Client: What is the target, and where does the binder sit?

Consultant: The target is the GTP pyrophosphokinase YwaC from Lachnospiraceae. The binder, a nanobody, is modelled against a site of helices and neighbouring loops that mixes aromatic, aliphatic and charged side chains. All structures and binding effects here are predictions, not measurements.

Client: The target sequence is: MNEQLLKMNGLSVKILDMLSFESHLGMGYEFTTENIQTYLNDVAGVRIVCAFIYDIYMISDLITQQDDIKVIEIKDYIKNPKSNGYRSYHMIVEIPVFFAKGKTPMRVELQIRTNGMDFWATLEHQLRYKKGIEEMPGYDEISEEILHSARAIIEADNEMQRIKDKIGMFHEI

The starting nanobody is: QLQLVESGGGLVQAGGSMRLSCAASRNIRGLLMGWHRQAPGKQRELVAKIFVTYEEYADSVKGRFTISRDNTKNTVYLQMNSLKVEDTAVYYCAAENFRRGEVYWGQGTQVTVSS

In silico complex, binder last:
């Protein structure tokens, strides 16, 4: 338990240091512990929340460029959403984590999202929290309404990304 | 300085297919790559763009066109299927470096779709 917590702290420091260094080169804001959350479960996890859709892919690209990080698997649920409308970018990686006795590789699931995707995922999880919800009257309609809400979030993210691109492109032209 | 050279354009019959290529003079990793087109008498419009693996398409080409990239060859592709006469235009490759705020354009390649 204490060793696991030390590994999670080391993971948070590693991720934060990597993103903070690179953000001066591309993203325009500094990450803090509020943007990067680590959590304990059967698999070590890191949730990274960013502002724009392209930030997700920029972060993914930065991670794949790290010499000491091994990418095991990528699941792009933004490109291929889950059936309930869930969108996120998942990476399973091995990251070196430093202890007093040296570095240890740690298998980690990275979940990279926009603020909108995280908002939806958190609320959807709370709505589906209760056991047996799938058997309630009107569940099919509720499930479709939840899916519709995911599409609204996606459109908002896409629109804000289009606006950012227009501002950047107009400035250069 | 990044140079973009388009190839693969030409004449094709409606319903046909064509693949455009855009060769870059330098590494395109981390760049927003895209295809735009300009039909006679019209404004240049976005056709497709790709950032890392995230793809976007104009509504008029969704399901018919596919953008892809090969970073090892510094090349971006536009696979155009089920071509229509209204797809006739000069197609331009573009690259944007977000870190530097720089945008680069190719010279364009003509695509003509005949009925």
């Amino acid at each position: 338990m204490n060793e696991q917590l030390l590994k999670m702290n080391g993971l948070s420091v590693k991720i934060l240091d990597m993103l903070s260094f690179e953000s001066h080169l591309g993203m325009g804001y500094e990450f803090t512990t509020e943007n990067i959350q680590t959590y304990l479960n059967d698999v070590a996890g890191v949730r990274i929340v960013c502002a724009f859709i392209y930030d997700i892919y920029m972060i993914s690209d930065l991670i794949t460029q790290q010499d000491d990080i091994k990418v095991i698997e990528i699941k792009d649920y933004i490109k291929n959403p889950k059936s309930n409308g869930y969108r996120s970018y998942h990476m399973i990686v091995e990251i070196p984590v430093f202890f007093a006795k040296g570095k240890t590789p740690m298998r980690v699931e990275l979940q990279i999202r926009t603020n909108g995707m995280d908002f939806w995922a958190t609320l959807e999880h709370q709505l589906r929290y209760k056991k047996g919800i799938e058997e309630m009257p009107g569940y099919d309609e509720i499930s479709e309404e939840i899916l519709h809400s995911a599409r609204a979030i996606i459109e908002a993210d896409n629109e804000m990304q289009r606006i950012k691109d227009k501002i950047g492109m107009f400035h250069e032209i | 300085q990044l140079q973009l050279v388009e190839s693969g354009g030409g004449l094709v019959q409606a319903g046909g297919s064509m693949r455009l290529s855009c060769a870059a003079s330098r590494n395109i990793r981390g760049l927003l790559m895209g295809w735009h087109r300009q039909a006679p008498g019209k404004q240049r419009e976005l056709v497709a763009k790709i950032f890392v693996t995230y793809e976007e398409y104009a509504d008029s080409v969704k399901g018919r066109f596919t953008i892809s990239r090969d970073n090892t060859k510094n090349t971006v592709y536009l696979q155009m299927n089920s071509l229509k006469v209204e797809d006739t235009a000069v197609y331009y490759c573009a690259a944007e470096n977000f870190r530097r705020g720089e945008v680069y354009w190719g010279q364009g390649t003509q695509v003509t779709v005949s009925s």

How do they meet?

Consultant: Numbering runs sequentially along each chain, without an antibody scheme. Binder R29 in CDR1 forms a salt bridge with target D61, while CDR2 lies against target Y54, Y57 and M58. CDR3 reaches target Y54, L25 and G26, and framework W105 rests on target M169. Each candidate is compared with the parent sequence, the best design so far.

Client: What does G30Y do in CDR1?

Consultant: Predicted affinity rises. The glycine only grazes target D61. Tyrosine packs against target M27, Y29, M58, D61 and L62, with hydrogen bonds to D61 and Q65 and a backbone hydrogen bond to Y29. The pose shifts, and binder R99 trades target L25 and G26 for D55 and K164. The ring probably covers hydrophobic surface that glycine leaves bare. G30Y joins the parent sequence.

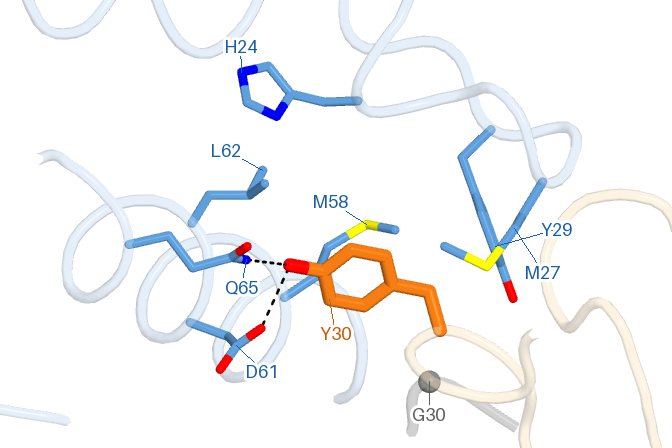
G30Y near target M58, D61 and L62, with the old residue gray, the new side chain orange and target residues blue. Only one of the repeated predictions is pictured each time, with dashes for its possible hydrogen bonds; only those that persist from model to model count as bonds in the text.

Client: And R29T, next door?

Consultant: It underperforms badly in silico. Arginine pairs with target D61, whereas the threonine candidate has no reliable pose. A short, neutral side chain presumably cannot replace that salt bridge, so R29 stays.

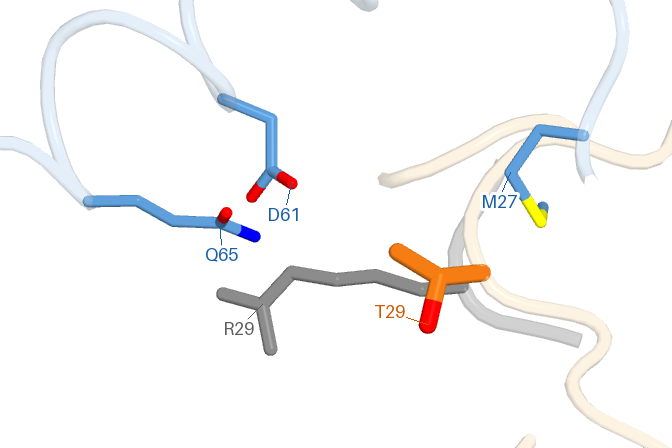
R29T with target M27, D61 and Q65.

Client: How about Y54M+E96L?

Consultant: The modelled interface improves. In CDR2, methionine keeps the tyrosine's contacts with target Y54 and Y57 but gives up I53. In CDR3, the glutamate sits near the like-charged target D165, while leucine nestles against target G168 and M169. The pose shifts, moving binder L32 from target Y54 to D165 and letting binder T53 hydrogen-bond to target K79. Replacing repulsion with packing is a plausible cause, though neither change is tested alone. Both are carried forward.

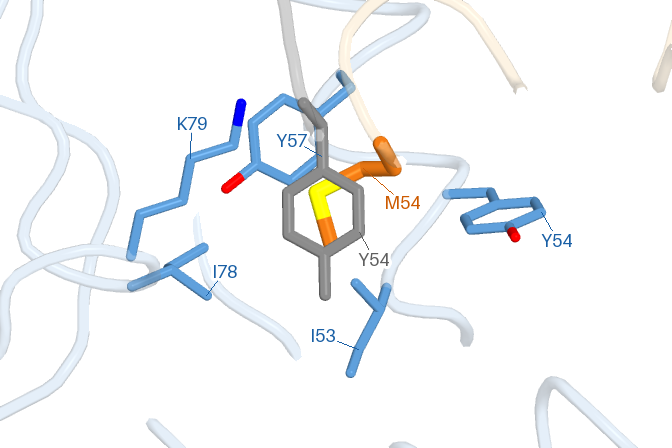
Binder Y54M with target I53, Y54, Y57 and K79.

Client: F98Y adds a hydroxyl in CDR3. What follows?

Consultant: The change is predicted to be advantageous. Phenylalanine lies against target Y54, K164 and D165. Tyrosine leaves Y54, keeps the K164 and D165 packing, and hydrogen-bonds to target Q161 and D165. A ring with a polar tip seems well suited to this polar stretch of helix. F98Y enters the parent sequence.

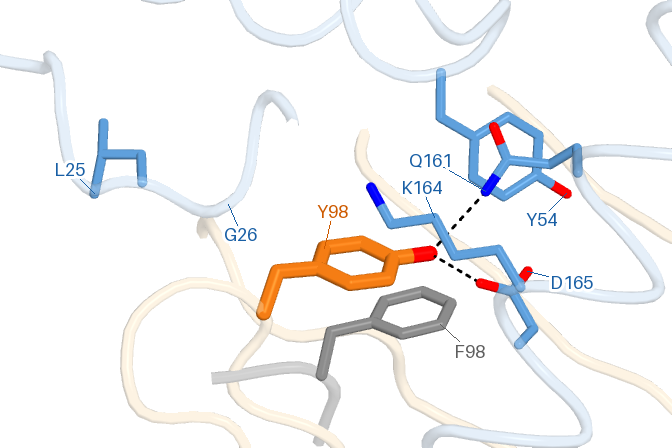
F98Y with target Y54, Q161, K164 and D165.

Client: What happens with L32F+E56F?

Consultant: Predicted affinity falls sharply. In the parent sequence, L32 in CDR1 touches target D165 and E56 in CDR2 touches target R162. With both phenylalanines, the nanobody cannot be placed with confidence. Bulky nonpolar rings may fit poorly beside these charged residues, but either change could be responsible.

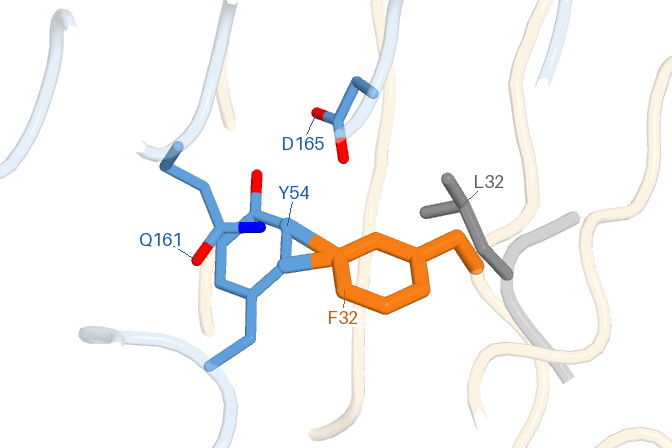
L32F with target Y54, Q161 and D165.

Client: And reversing a charge with R29E?

Consultant: That is predicted to be severely damaging. Arginine bridges to target D61 and leans on Q65, while glutamate yields no dependable pose. It would probably repel D61, and since neutral threonine also fares badly, losing the arginine may be enough by itself.

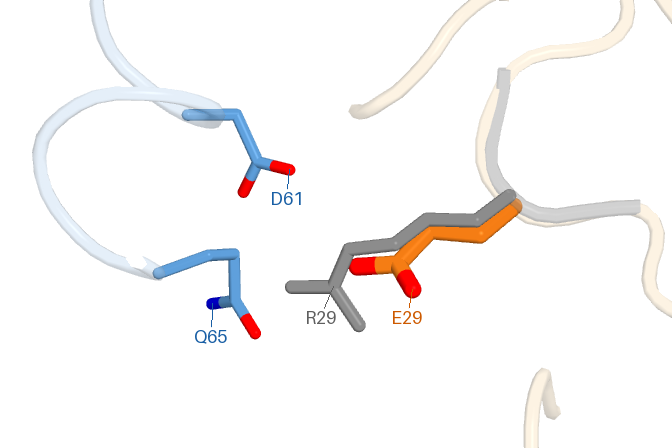
R29E laid onto the parent sequence's pose, with target D61 and Q65.

Client: How does L32I+R99N compare?

Consultant: It underperforms in silico. Isoleucine contacts target Y54 in place of leucine's D165. In CDR3, R99 merely brushes target H24, L25 and G26, whereas asparagine touches target G10 and hydrogen-bonds to the backbone of N9. Meanwhile, binder Y98 exchanges its hydrogen bonds with target Q161 and D165 for bonds to D55, which may account for the loss.

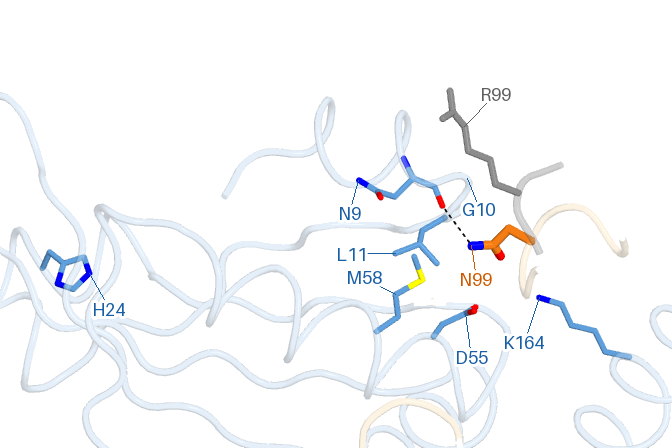
R99N, from L32I+R99N, with target N9, G10 and H24.

Client: What about R99N alone?

Consultant: It is predicted to be tolerated, with essentially no difference. A glancing contact with the target's H24 to G26 loop gives way to packing on target N9. This suggests that the previous loss comes from L32I, alone or in combination. The parent sequence keeps R99.

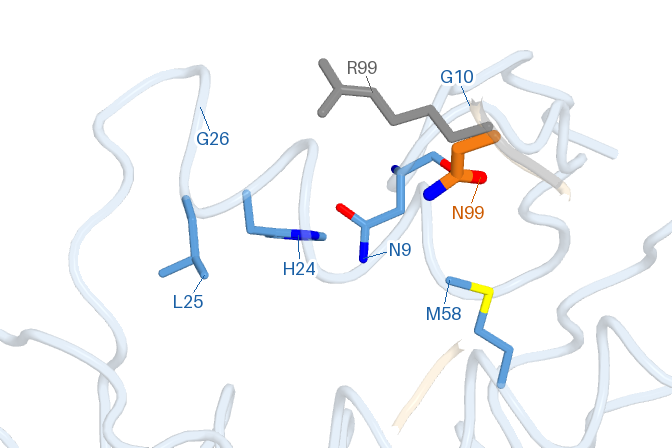
R99N alone, with target N9, H24, L25 and G26.

Client: What does Y98K give?

Consultant: The modelled interface deteriorates drastically. Tyrosine hydrogen-bonds to target Q161 and D165, but no trustworthy pose emerges with lysine. One might expect lysine to pair with D165, yet it lacks the ring and could be repelled by the neighbouring target K164.

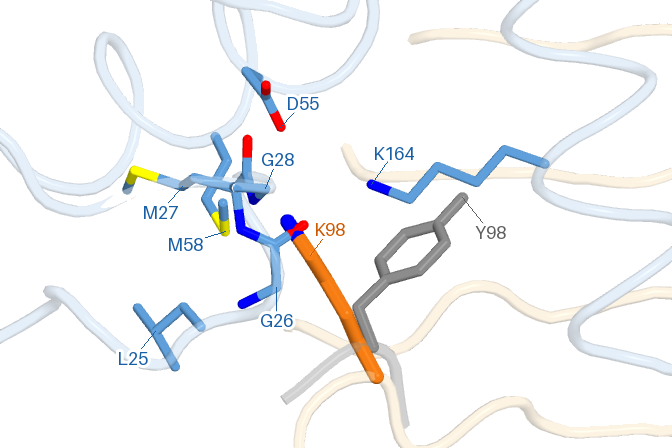
Y98K laid onto the parent sequence's pose, with target D55, M58 and K164.

Client: And M54F+L96Y?

Consultant: This candidate underperforms by a wide margin in silico. Phenylalanine retains methionine's contacts with target Y54 and Y57 and adds I53. Tyrosine, however, hardly reaches target M169, where leucine packs against both G168 and M169. Binder V103 also slips from target H171 to E172. Lost packing at binder position 96 is a reasonable suspect, although the two changes are not separated.

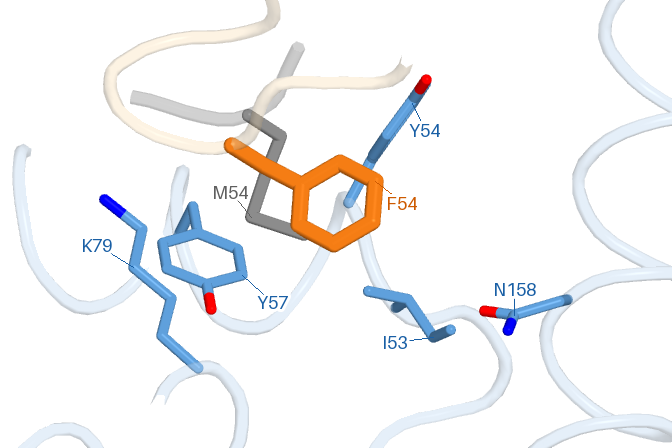
M54F with target I53, Y54 and Y57.

Client: How does Y98L fare?

Consultant: Predicted affinity falls. Leucine still lies against target K164 and D165 but cannot make tyrosine's hydrogen bonds to Q161 and D165. Binder V103 loses target H171 as well. Packing alone appears to do only part of the tyrosine's job.

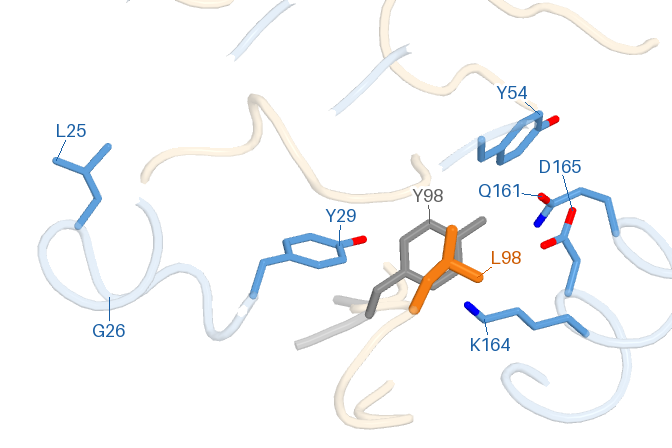
Y98L with target Q161, K164 and D165.

Client: What is the effect of Y30K+A94K?

Consultant: The pair is predicted to be highly damaging. Binder Y30 covers target M58, D61 and L62 and hydrogen-bonds to D61, while lysine only skims D61 and L62. In CDR3, A94 lightly touches target M169, and its replacement finds no stable partner. The pose shifts, and binder L96 comes off target G168 and M169. Both lysines put charge near hydrophobic surface, a likely cost that cannot be assigned to just one.

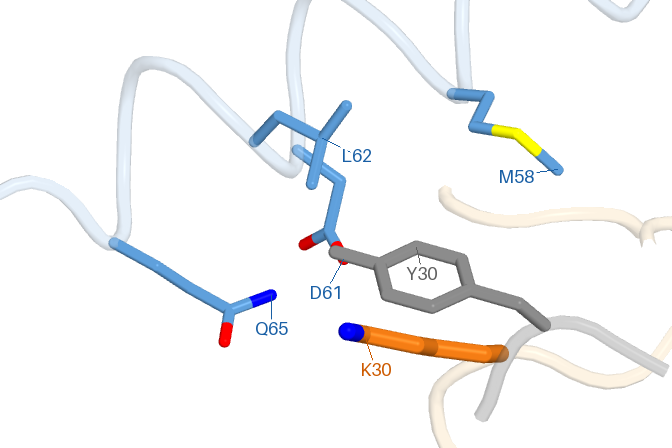
Y30K with target M58, D61, L62 and Q65.

Client: And A94W+L96I?

Consultant: The modelled interface deteriorates. Tryptophan packs against target M169, which alanine scarcely reaches, and isoleucine keeps leucine's contacts with target G168 and M169. Those contacts do not explain the decline. Elsewhere, binder L32 gains target Y54, and binder Y98 loses its packing on target D165, which might contribute.

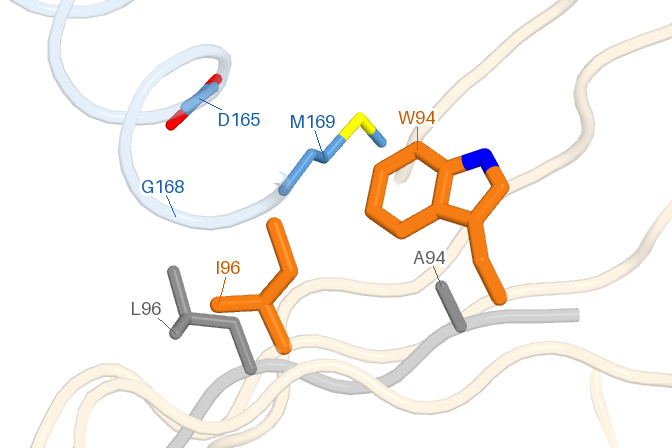
A94W+L96I with target D165, G168 and M169.

Client: What about Y30I?

Consultant: Predicted affinity falls steeply. The nanobody adopts a different pose, with isoleucine on target Y57 instead of tyrosine's M58, D61 and L62. Hydrophobicity alone seems insufficient here, without the ring's reach or its hydrogen bond to D61.

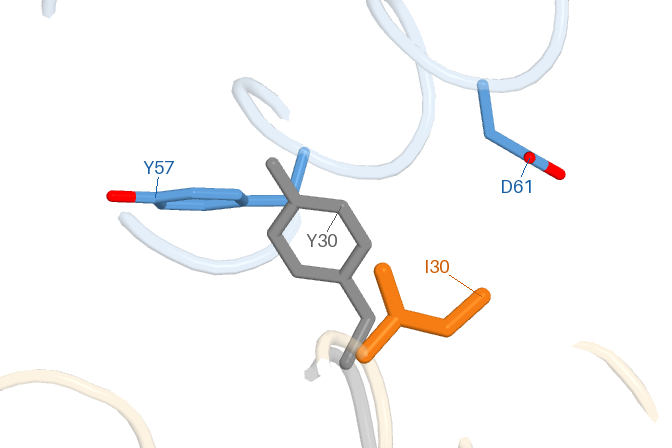
Y30I with target Y57 and D61, the old binder laid onto the new pose.

Client: And Y98I?

Consultant: In silico, it underperforms heavily. Isoleucine contacts target M58, with none of tyrosine's interactions at Q161, K164 and D165. Leucine stays on that helix and loses less, so branching close to the backbone may add a shape problem to the missing hydrogen bonds.

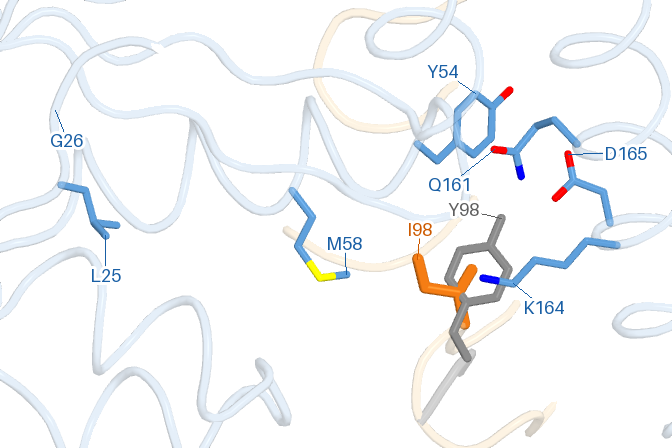
Y98I with target M58, Q161, K164 and D165.

Client: Which design is best overall?

Consultant: G30Y+Y54M+E96L+F98Y, which far outperforms the starting nanobody in silico and has a confidently predicted interface. Its sequence is: QLQLVESGGGLVQAGGSMRLSCAASRNIRYLLMGWHRQAPGKQRELVAKIFVTMEEYADSVKGRFTISRDNTKNTVYLQMNSLKVEDTAVYYCAALNYRRGEVYWGQGTQVTVSS

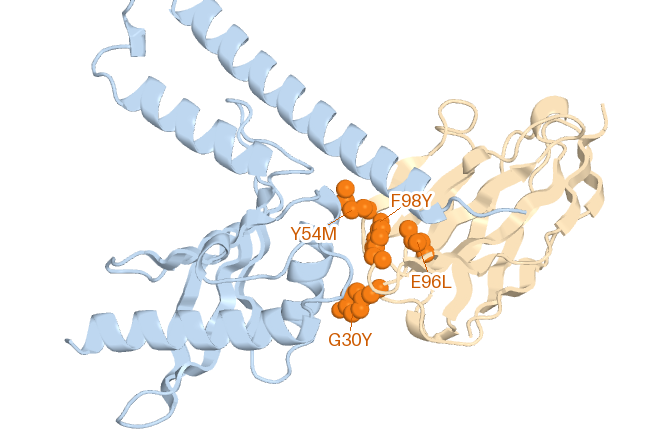
The whole complex, with the target pale blue, the binder pale orange and the side chains of G30Y+Y54M+E96L+F98Y as orange spheres.

Client: So what does this target want from a binder?

Consultant: The predictions favor tyrosines that both pack and hydrogen-bond at binder positions 30 and 98, the first against target M58, D61 and L62, the second against target Q161, K164 and D165. They also favor arginine at binder position 29, paired with target D61. Single changes support all three.

With less certainty, because the evidence comes from paired changes, they favor leucine at binder position 96 against target G168 and M169, methionine at binder position 54 against target Y54 and Y57, and keeping binder L32. Binder K49, F51 and W105 supply further modelled contacts but are untested, while position 99 accepts either arginine or asparagine.

The predictions argue against threonine or glutamate at binder position 29, aliphatic or lysine replacements for either tyrosine, and probably an acidic side chain near target D165. Added bulk is no shortcut, since the pairs that bring aromatic rings to binder positions 32 and 56, 54 and 96, or 94 all lower predicted affinity.